# Shaping a nanobody against a BrnT family toxin

This site on a bacterial BrnT family toxin mixes exposed aromatic and aliphatic side chains with charged ones. A binder has to cover the oily surface without stranding a charge away from water.

Target sequence: MDHRSDSTAFEWDEANRDKNRTKHDVTDSESEQVFFNRPFVTDADEQHSENEVGYYALGRTNTGRRLFISYTIRGETVRVISARGMTSPERKEYEHATAEALETDSEV

Starting nanobody: QVQLVETGGGLVQPGGSLRLSCTASGFTFSRYAMNWVRQAPGKGLEWLSSIGVVPGIKTYADSVKGRFTISRDNAKNTLYLQMNSLQPDDTAVYFCAREIPYSVRGDFDYWGQGTQVTVSS

The predicted pose of the binder on its target:
């Protein structure tokens, strides 16, 4: 266990542990990696429940795999709901956001 | 206009602690990853720590890991750095910096003016 990947940032329990590996071939570790790699795109999910605000993330694993993550925040911890490969529209959103950031980064 | 203002610096003895604050205004604080960077006398900039838009997602430079803790309070538009076990080579000007959204390299677009931390016996 590496010090940087301490699981205190993520909540895994019987309901969500290993689920996305079974359904989408995405390990729990790959889901966590997305939050630590750049570029990282996230916003509130327009779908919501009255009890909890949902979010989505677009990002990369350590090997460069491009993933969509659906998640909630409980206190300061992330609870992953779903993790899968990006759809074509999601990939375009991700690439567009990163192209604009590269333009901005290079000027100042 | 984006502003970042660091406070909490000062003179402290080796082994001591300080808590730095960075108050943000002029932008939606919760939508940005935030960073602490320091510059020791006569040295270049040294990145110390980052906190994501997701506040539990934190990273640290090896030189401060275990001694420094980054946190944020989005309701107060404030970034914090708790510094423990301070040593003379932690003497520097400490800056908070706003990360460029969707940054590929983790580069920054706005910086505070900095706060001086001096660790001396």
């Amino acid at each position: 266990m590496d010090h940087r990947s301490d699981s205190t940032a993520f909540e895994w329990d019987e309901a969500n542990r290993d689920k996305n590996r079974t359904k989408h071939d995405v390990t729990d570790s790959e889901s966590e990696q997305v939050f630590f790699n750049r570029p990282f795109v996230t916003d509130a999910d327009e779908q919501h429940s009255e009890n909890e605000v949902g979010y989505y993330a677009l990002g990369r694993t350590n090997t460069g795999r491009r993933l969509f993550i659906s998640y909630t925040i409980r206190g300061e911890t992330v609870r992953v709901i779903s993790a899968r490969g990006m759809t074509s529209p999601e990939r375009k959103e991700y690439e567009h956001a990163t192209a604009e950031a590269l333009e901005t980064d290079s000027e100042v | 206009q984006v502003q970042l203002v660091e406070t909490g610096g000062g003179l402290v003895q080796p082994g001591g602690s300080l808590r730095l604050s960075c108050t943000a205004s002029g932008f939606t604080f919760s939508r940005y990853a935030m960073n602490w960077v320091r510059q020791a006398p006569g040295k270049g900039l040294e990145w110390l720590s980052s906190i994501g838009v997701v506040p539990g997602i934190k990273t640290y430079a090896d030189s401060v890991k275990g001694r420094f803790t980054i946190s944020r309070d989005n309701a107060k538009n404030t970034l914090y750095l708790q510094m423990n076990s301070l040593q003379p080579d932690d003497t520097a000007v400490y800056f908070c910096a706003r990360e460029i959204p969707y940054s590929v390299r983790g580069d920054f677009d706005y910086w505070g003016q900095g706060t001086q931390v001096t660790v001396s016996s």

Every structure and outcome here is computed, not measured. Numbering runs sequentially along each chain, without an antibody scheme.

Initially, the binder's CDR2 loop lies against target Phe10, Phe35, Phe36, Tyr71 and Glu76. Its CDR3 meets target Arg38, Pro39, Val41 and the helix spanning Ala97 to Asp105. Each mutant starts from the best design so far, and its edits are kept only if the prediction improves.

## Mutant 1

The bottom line on Ile100 to Ser, Tyr102 to Phe and Asp107 to Ala is poorer predicted binding. Binder Ile100 lies against target Asp105, and binder Tyr102 against target Val41 and Ala97. Altering them may outweigh removing a like charge near target Asp105, but the mutant has no reliable placement to inspect.

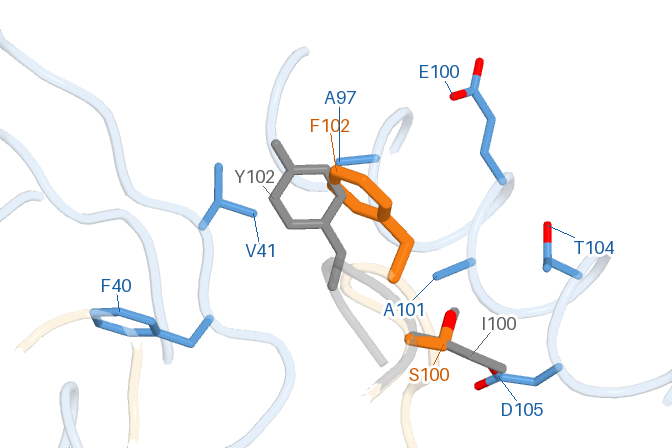
Tyr102 to Phe and Ile100 to Ser are overlaid on the earlier pose, with old side chains gray, new ones orange and target residues, including Val41, Ala97 and Asp105, blue. The close-ups each come from a single predicted structure, whose polar contacts are dashed; the text follows the consensus of the predictions, so the two can differ.

## Mutant 2

Assessed with Val54 to Trp, Ile57 to Met and Gly106 to Trp, the binder is predicted to fall far below the best design so far. Binder Val54 and Ile57 originally meet target aromatics, including Phe35. Two tryptophans may crowd the interface, though the new arrangement is uncertain.

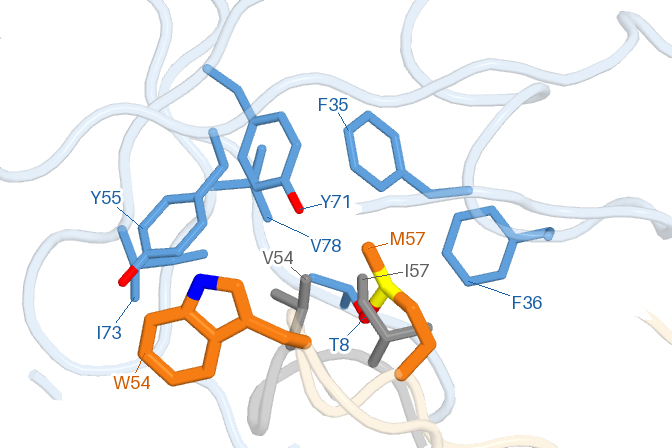
Ile57 to Met and Val54 to Trp appear with target Phe35, Phe36 and Tyr71.

## Mutant 3

For Gly52 to Gln, predicted affinity improves. Glycine makes no lasting contact, whereas glutamine reaches target Phe40, probably covering more of its ring. The edit is kept.

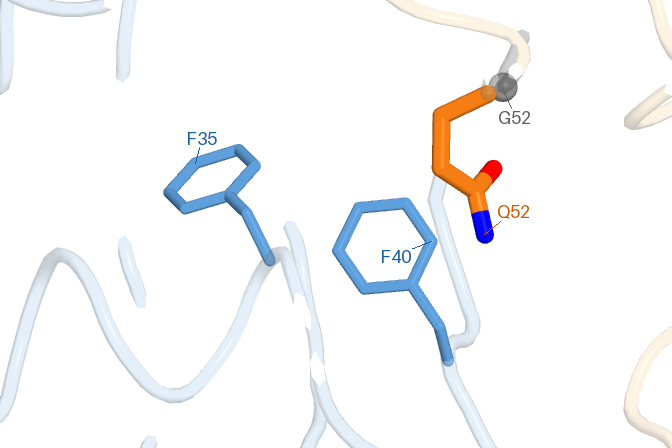
Gly52 to Gln appears with target Phe35 and Phe40.

## Mutant 4

If the binder undergoes Arg105 to Thr, its complex is expected to form far less readily. Arginine only grazes target Arg38 and Asp105, threonine makes no persistent contact, and binder Pro55 leaves target Glu76. These small changes hardly explain the drop; losing a positive charge near an acid may contribute.

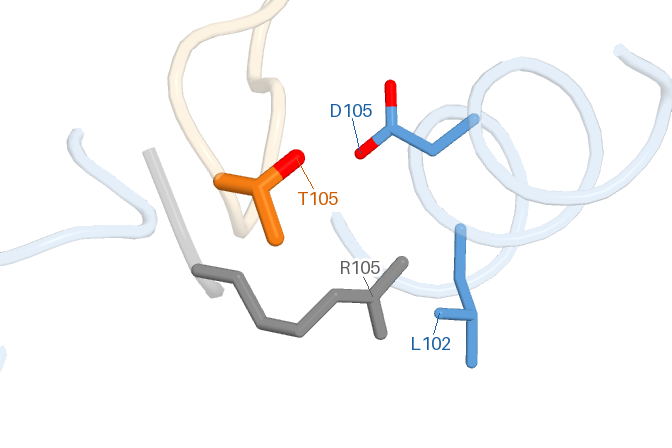
Arg105 to Thr appears with target Leu102 and Asp105.

## Mutant 5

If we introduce Pro55 to Tyr, Tyr102 to Thr and Gly106 to Glu, we see much looser predicted binding. The edits replace a proline resting on target Glu76, a ring on target Val41 and Ala97, and a glycine near target Arg38. No dependable pose emerges, and the effects cannot be separated.

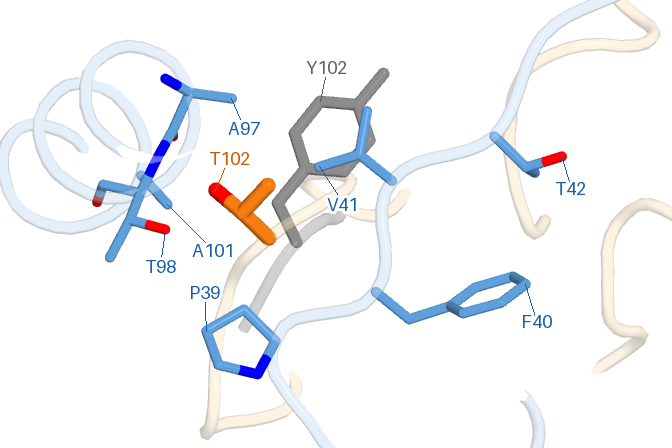
Tyr102 to Thr appears with target Val41 and Ala97.

## Mutant 6

After Gly56 to Tyr and Ile57 to Met, the modelled binder holds on far more loosely than the best design so far. Beforehand, the glycine forms a backbone hydrogen bond with target Glu76, and the isoleucine nestles among target Phe10, Phe35 and Phe36. Either edit might disturb this fit, but the mutant's position is unresolved.

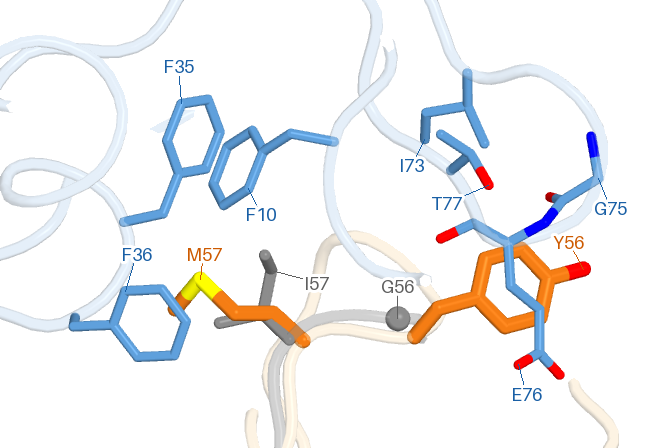
Ile57 to Met and Gly56 to Tyr are overlaid on the earlier pose, with target Phe10, Phe35, Phe36 and Glu76.

## Mutant 7

The verdict on Val54 to Ala and Tyr102 to Ala is poorer predicted binding. Binder Ala54 keeps target Tyr71 and trades Phe35 for Tyr55 and Ile73. Binder Ala102 keeps target Ala97 but loses Val41, and binder Ile100 leaves target Asp105. New contacts with target Thr42 and Asp105 apparently fail to repay the lost bulk.

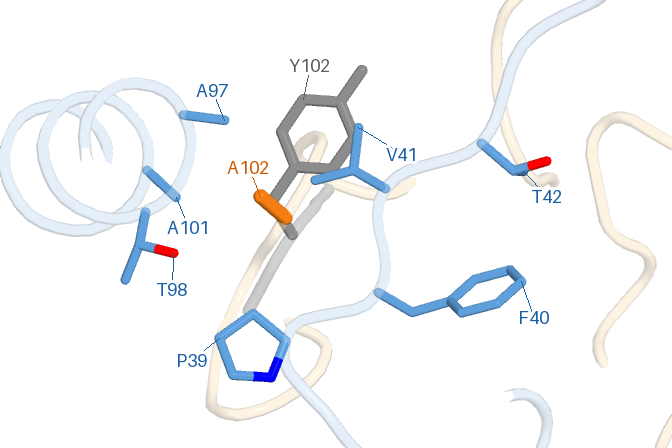
Tyr102 to Ala appears with target Val41 and Ala97.

## Mutant 8

Assessed with Gly56 to Ala and Asp107 to Ser, the binder is predicted to outperform the best design so far. The alanine touches target Ala9 and binder Val54 gains target Phe40, although the contacts with target Glu76 disappear. The serine hydrogen-bonds to target Asp105, plausibly turning repulsion into attraction. Both edits are kept, their separate contributions unknown.

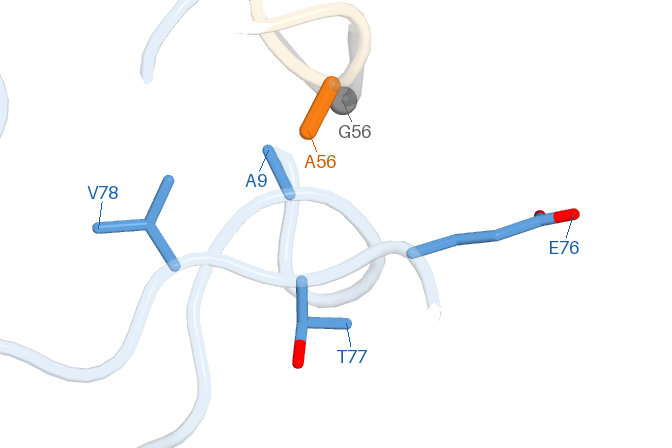
Gly56 to Ala appears with target Ala9 and Glu76.

## Mutant 9

For Ile100 to Ser and Arg105 to Pro, predicted affinity worsens sharply. In the best design so far, the isoleucine rests on target Thr104 and the arginine forms a salt bridge with target Asp105. Lost packing, lost charge or proline's constrained backbone could be responsible; no trustworthy pose distinguishes them.

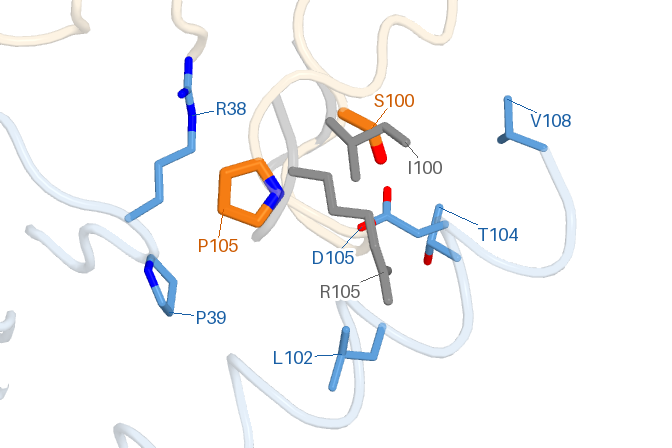
Arg105 to Pro and Ile100 to Ser are overlaid on the earlier pose, with target Thr104 and Asp105.

## Mutant 10

If the binder undergoes Ile57 to Met, Val104 to Ser and Gly106 to Tyr, its complex is expected to form far less readily. The isoleucine meets the target's phenylalanines, the valine meets target Leu102, and the glycine skims target Arg38. Hydrophobic fit may suffer, but the mutant cannot be placed reliably.

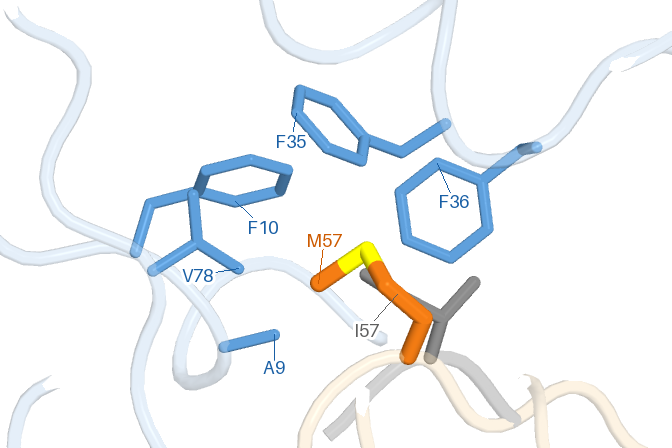
Ile57 to Met appears with target Phe10, Phe35 and Phe36.

## Mutant 11

If we introduce Ile100 to Thr, we see looser predicted binding. Both side chains touch target Thr104, so contacts alone do not explain this. Smaller, more polar threonine probably buries less nonpolar surface.

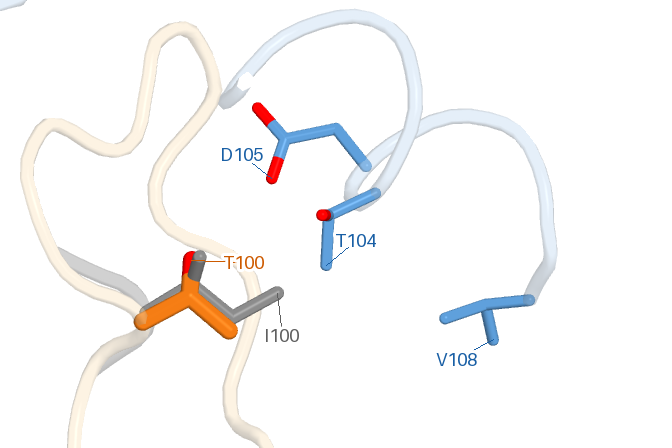
Ile100 to Thr appears with target Thr104 and Asp105.

## Mutant 12

After Pro101 to Arg, Val104 to Phe and Phe108 to Met, the modelled binder holds on more tightly than the best design so far. Valine touches only target Leu102; phenylalanine adds target Pro39 and Thr98, plus a backbone hydrogen bond to target Asp105. Binder positions 101 and 108 scarcely engage the target before or after. The ring is a plausible but unisolated cause, and all three edits are kept.

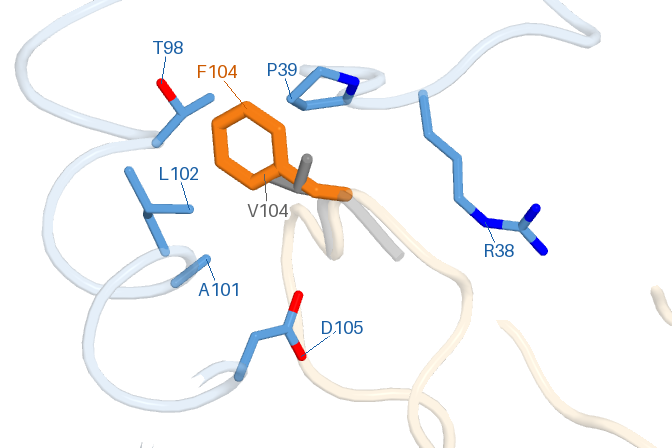
Val104 to Phe appears with target Pro39, Thr98 and Leu102.

## Mutant 13

The bottom line on Glu99 to Asp and Phe104 to Asp is far poorer predicted binding. Binder Asp99 preserves the salt bridge with target Arg38, but binder Asp104 retains only target Pro39. The pose shifts, pulling binder Val53 and Val54 off target Phe40. A carboxylate probably suits the ring's largely nonpolar seat poorly.

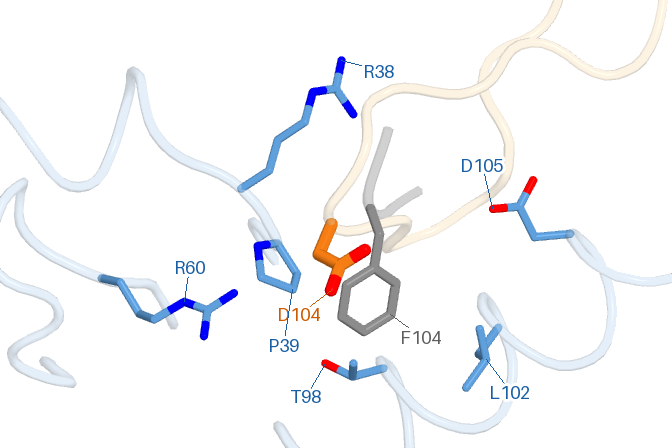
Phe104 to Asp appears with target Pro39, Thr98 and Leu102.

## Mutant 14

Assessed with Tyr102 to Leu, the binder is predicted to underperform the best design so far. Leucine still touches target Val41 and Ala97, so the partners offer no explanation. Tyrosine's flat ring or hydroxyl may supply something leucine lacks.

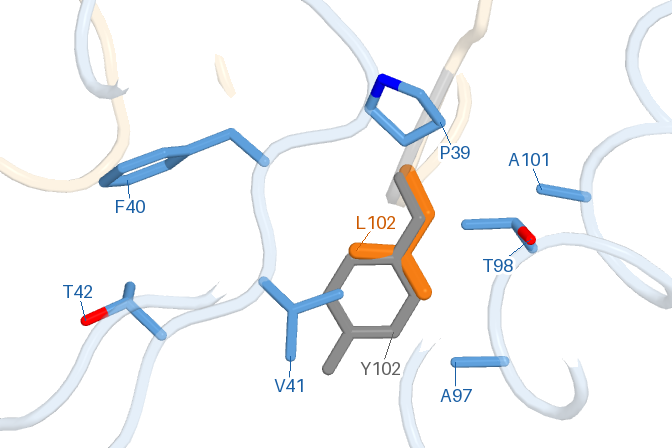
Tyr102 to Leu appears with target Val41 and Ala97.

## Mutant 15

For Ile100 to Asn, Tyr102 to Phe and Phe104 to Ile, predicted affinity worsens greatly. Asparagine loses target Asp105 and merely brushes Thr104, while the new phenylalanine loses target Val41. Binder Ile104 keeps target Leu102 and the backbone hydrogen bond, but exchanges target Pro39 and Thr98 for Ala101. The packing losses probably accumulate.

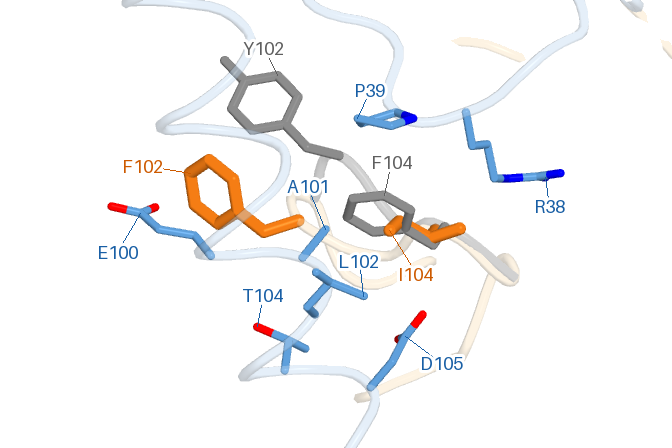
Phe104 to Ile and Tyr102 to Phe appear with target Pro39, Ala101 and Leu102.

## Mutant 16

If the binder undergoes Val54 to Phe, Ser103 to Leu and Ser107 to Ala, its complex is expected to form far less readily. Both serines hydrogen-bond to target Asp105, which the replacement side chains cannot do. Phenylalanine may also overfill valine's place by target Phe40 and Tyr71. Without a credible pose, both explanations remain tentative.

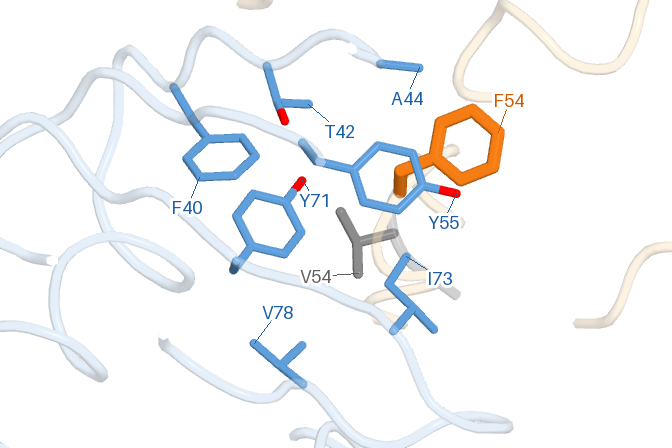
Val54 to Phe appears with target Phe40 and Tyr71.

## What this target wants

The best design overall carries Gly52 to Gln, Gly56 to Ala, Pro101 to Arg, Val104 to Phe, Asp107 to Ser and Phe108 to Met. It is predicted to bind far better than the start, with a confidently modelled interface.

Final sequence: QVQLVETGGGLVQPGGSLRLSCTASGFTFSRYAMNWVRQAPGKGLEWLSSIQVVPAIKTYADSVKGRFTISRDNAKNTLYLQMNSLQPDDTAVYFCAREIRYSFRGSMDYWGQGTQVTVSS

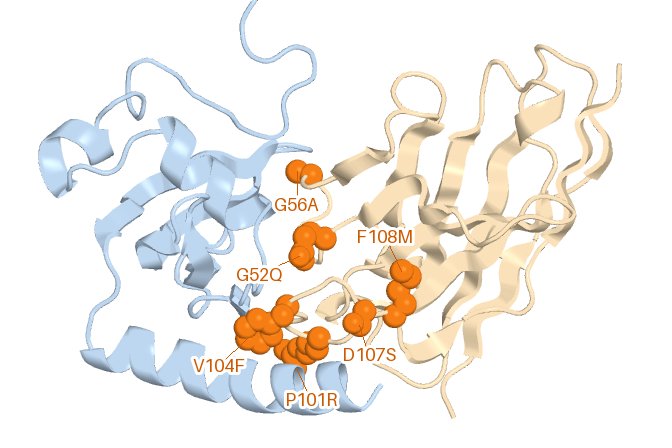
The final complex shows the target in pale blue, the binder in pale orange and side chains changed from the start as orange spheres.

In CDR2, the predictions favor modest side chains against the target's aromatics: binder Gln52, Val53 and Val54 on target Phe40, and binder Ile57 among target Phe10, Phe35 and Phe36. Binder Ala56 and Thr59 add contacts with target Ala9 and Phe36, respectively.

In CDR3, they favor larger hydrophobic groups: binder Ile100 on target Thr104, binder Tyr102 across target Val41 and Ala97, and binder Phe104 among target Pro39, Thr98 and Leu102. They also favor partners for the charges, with binder Glu99 facing target Arg38, and binder Ser103, Ser107 and Arg105 near target Asp105.

They disfavor replacing binder Ile100, Tyr102 or Arg105 with the smaller residues tried. Acids at binder positions 104 and 107, bulky residues at 54, 56 and 106, and methionine at 57 also look unfavorable, although that evidence comes only from combined edits.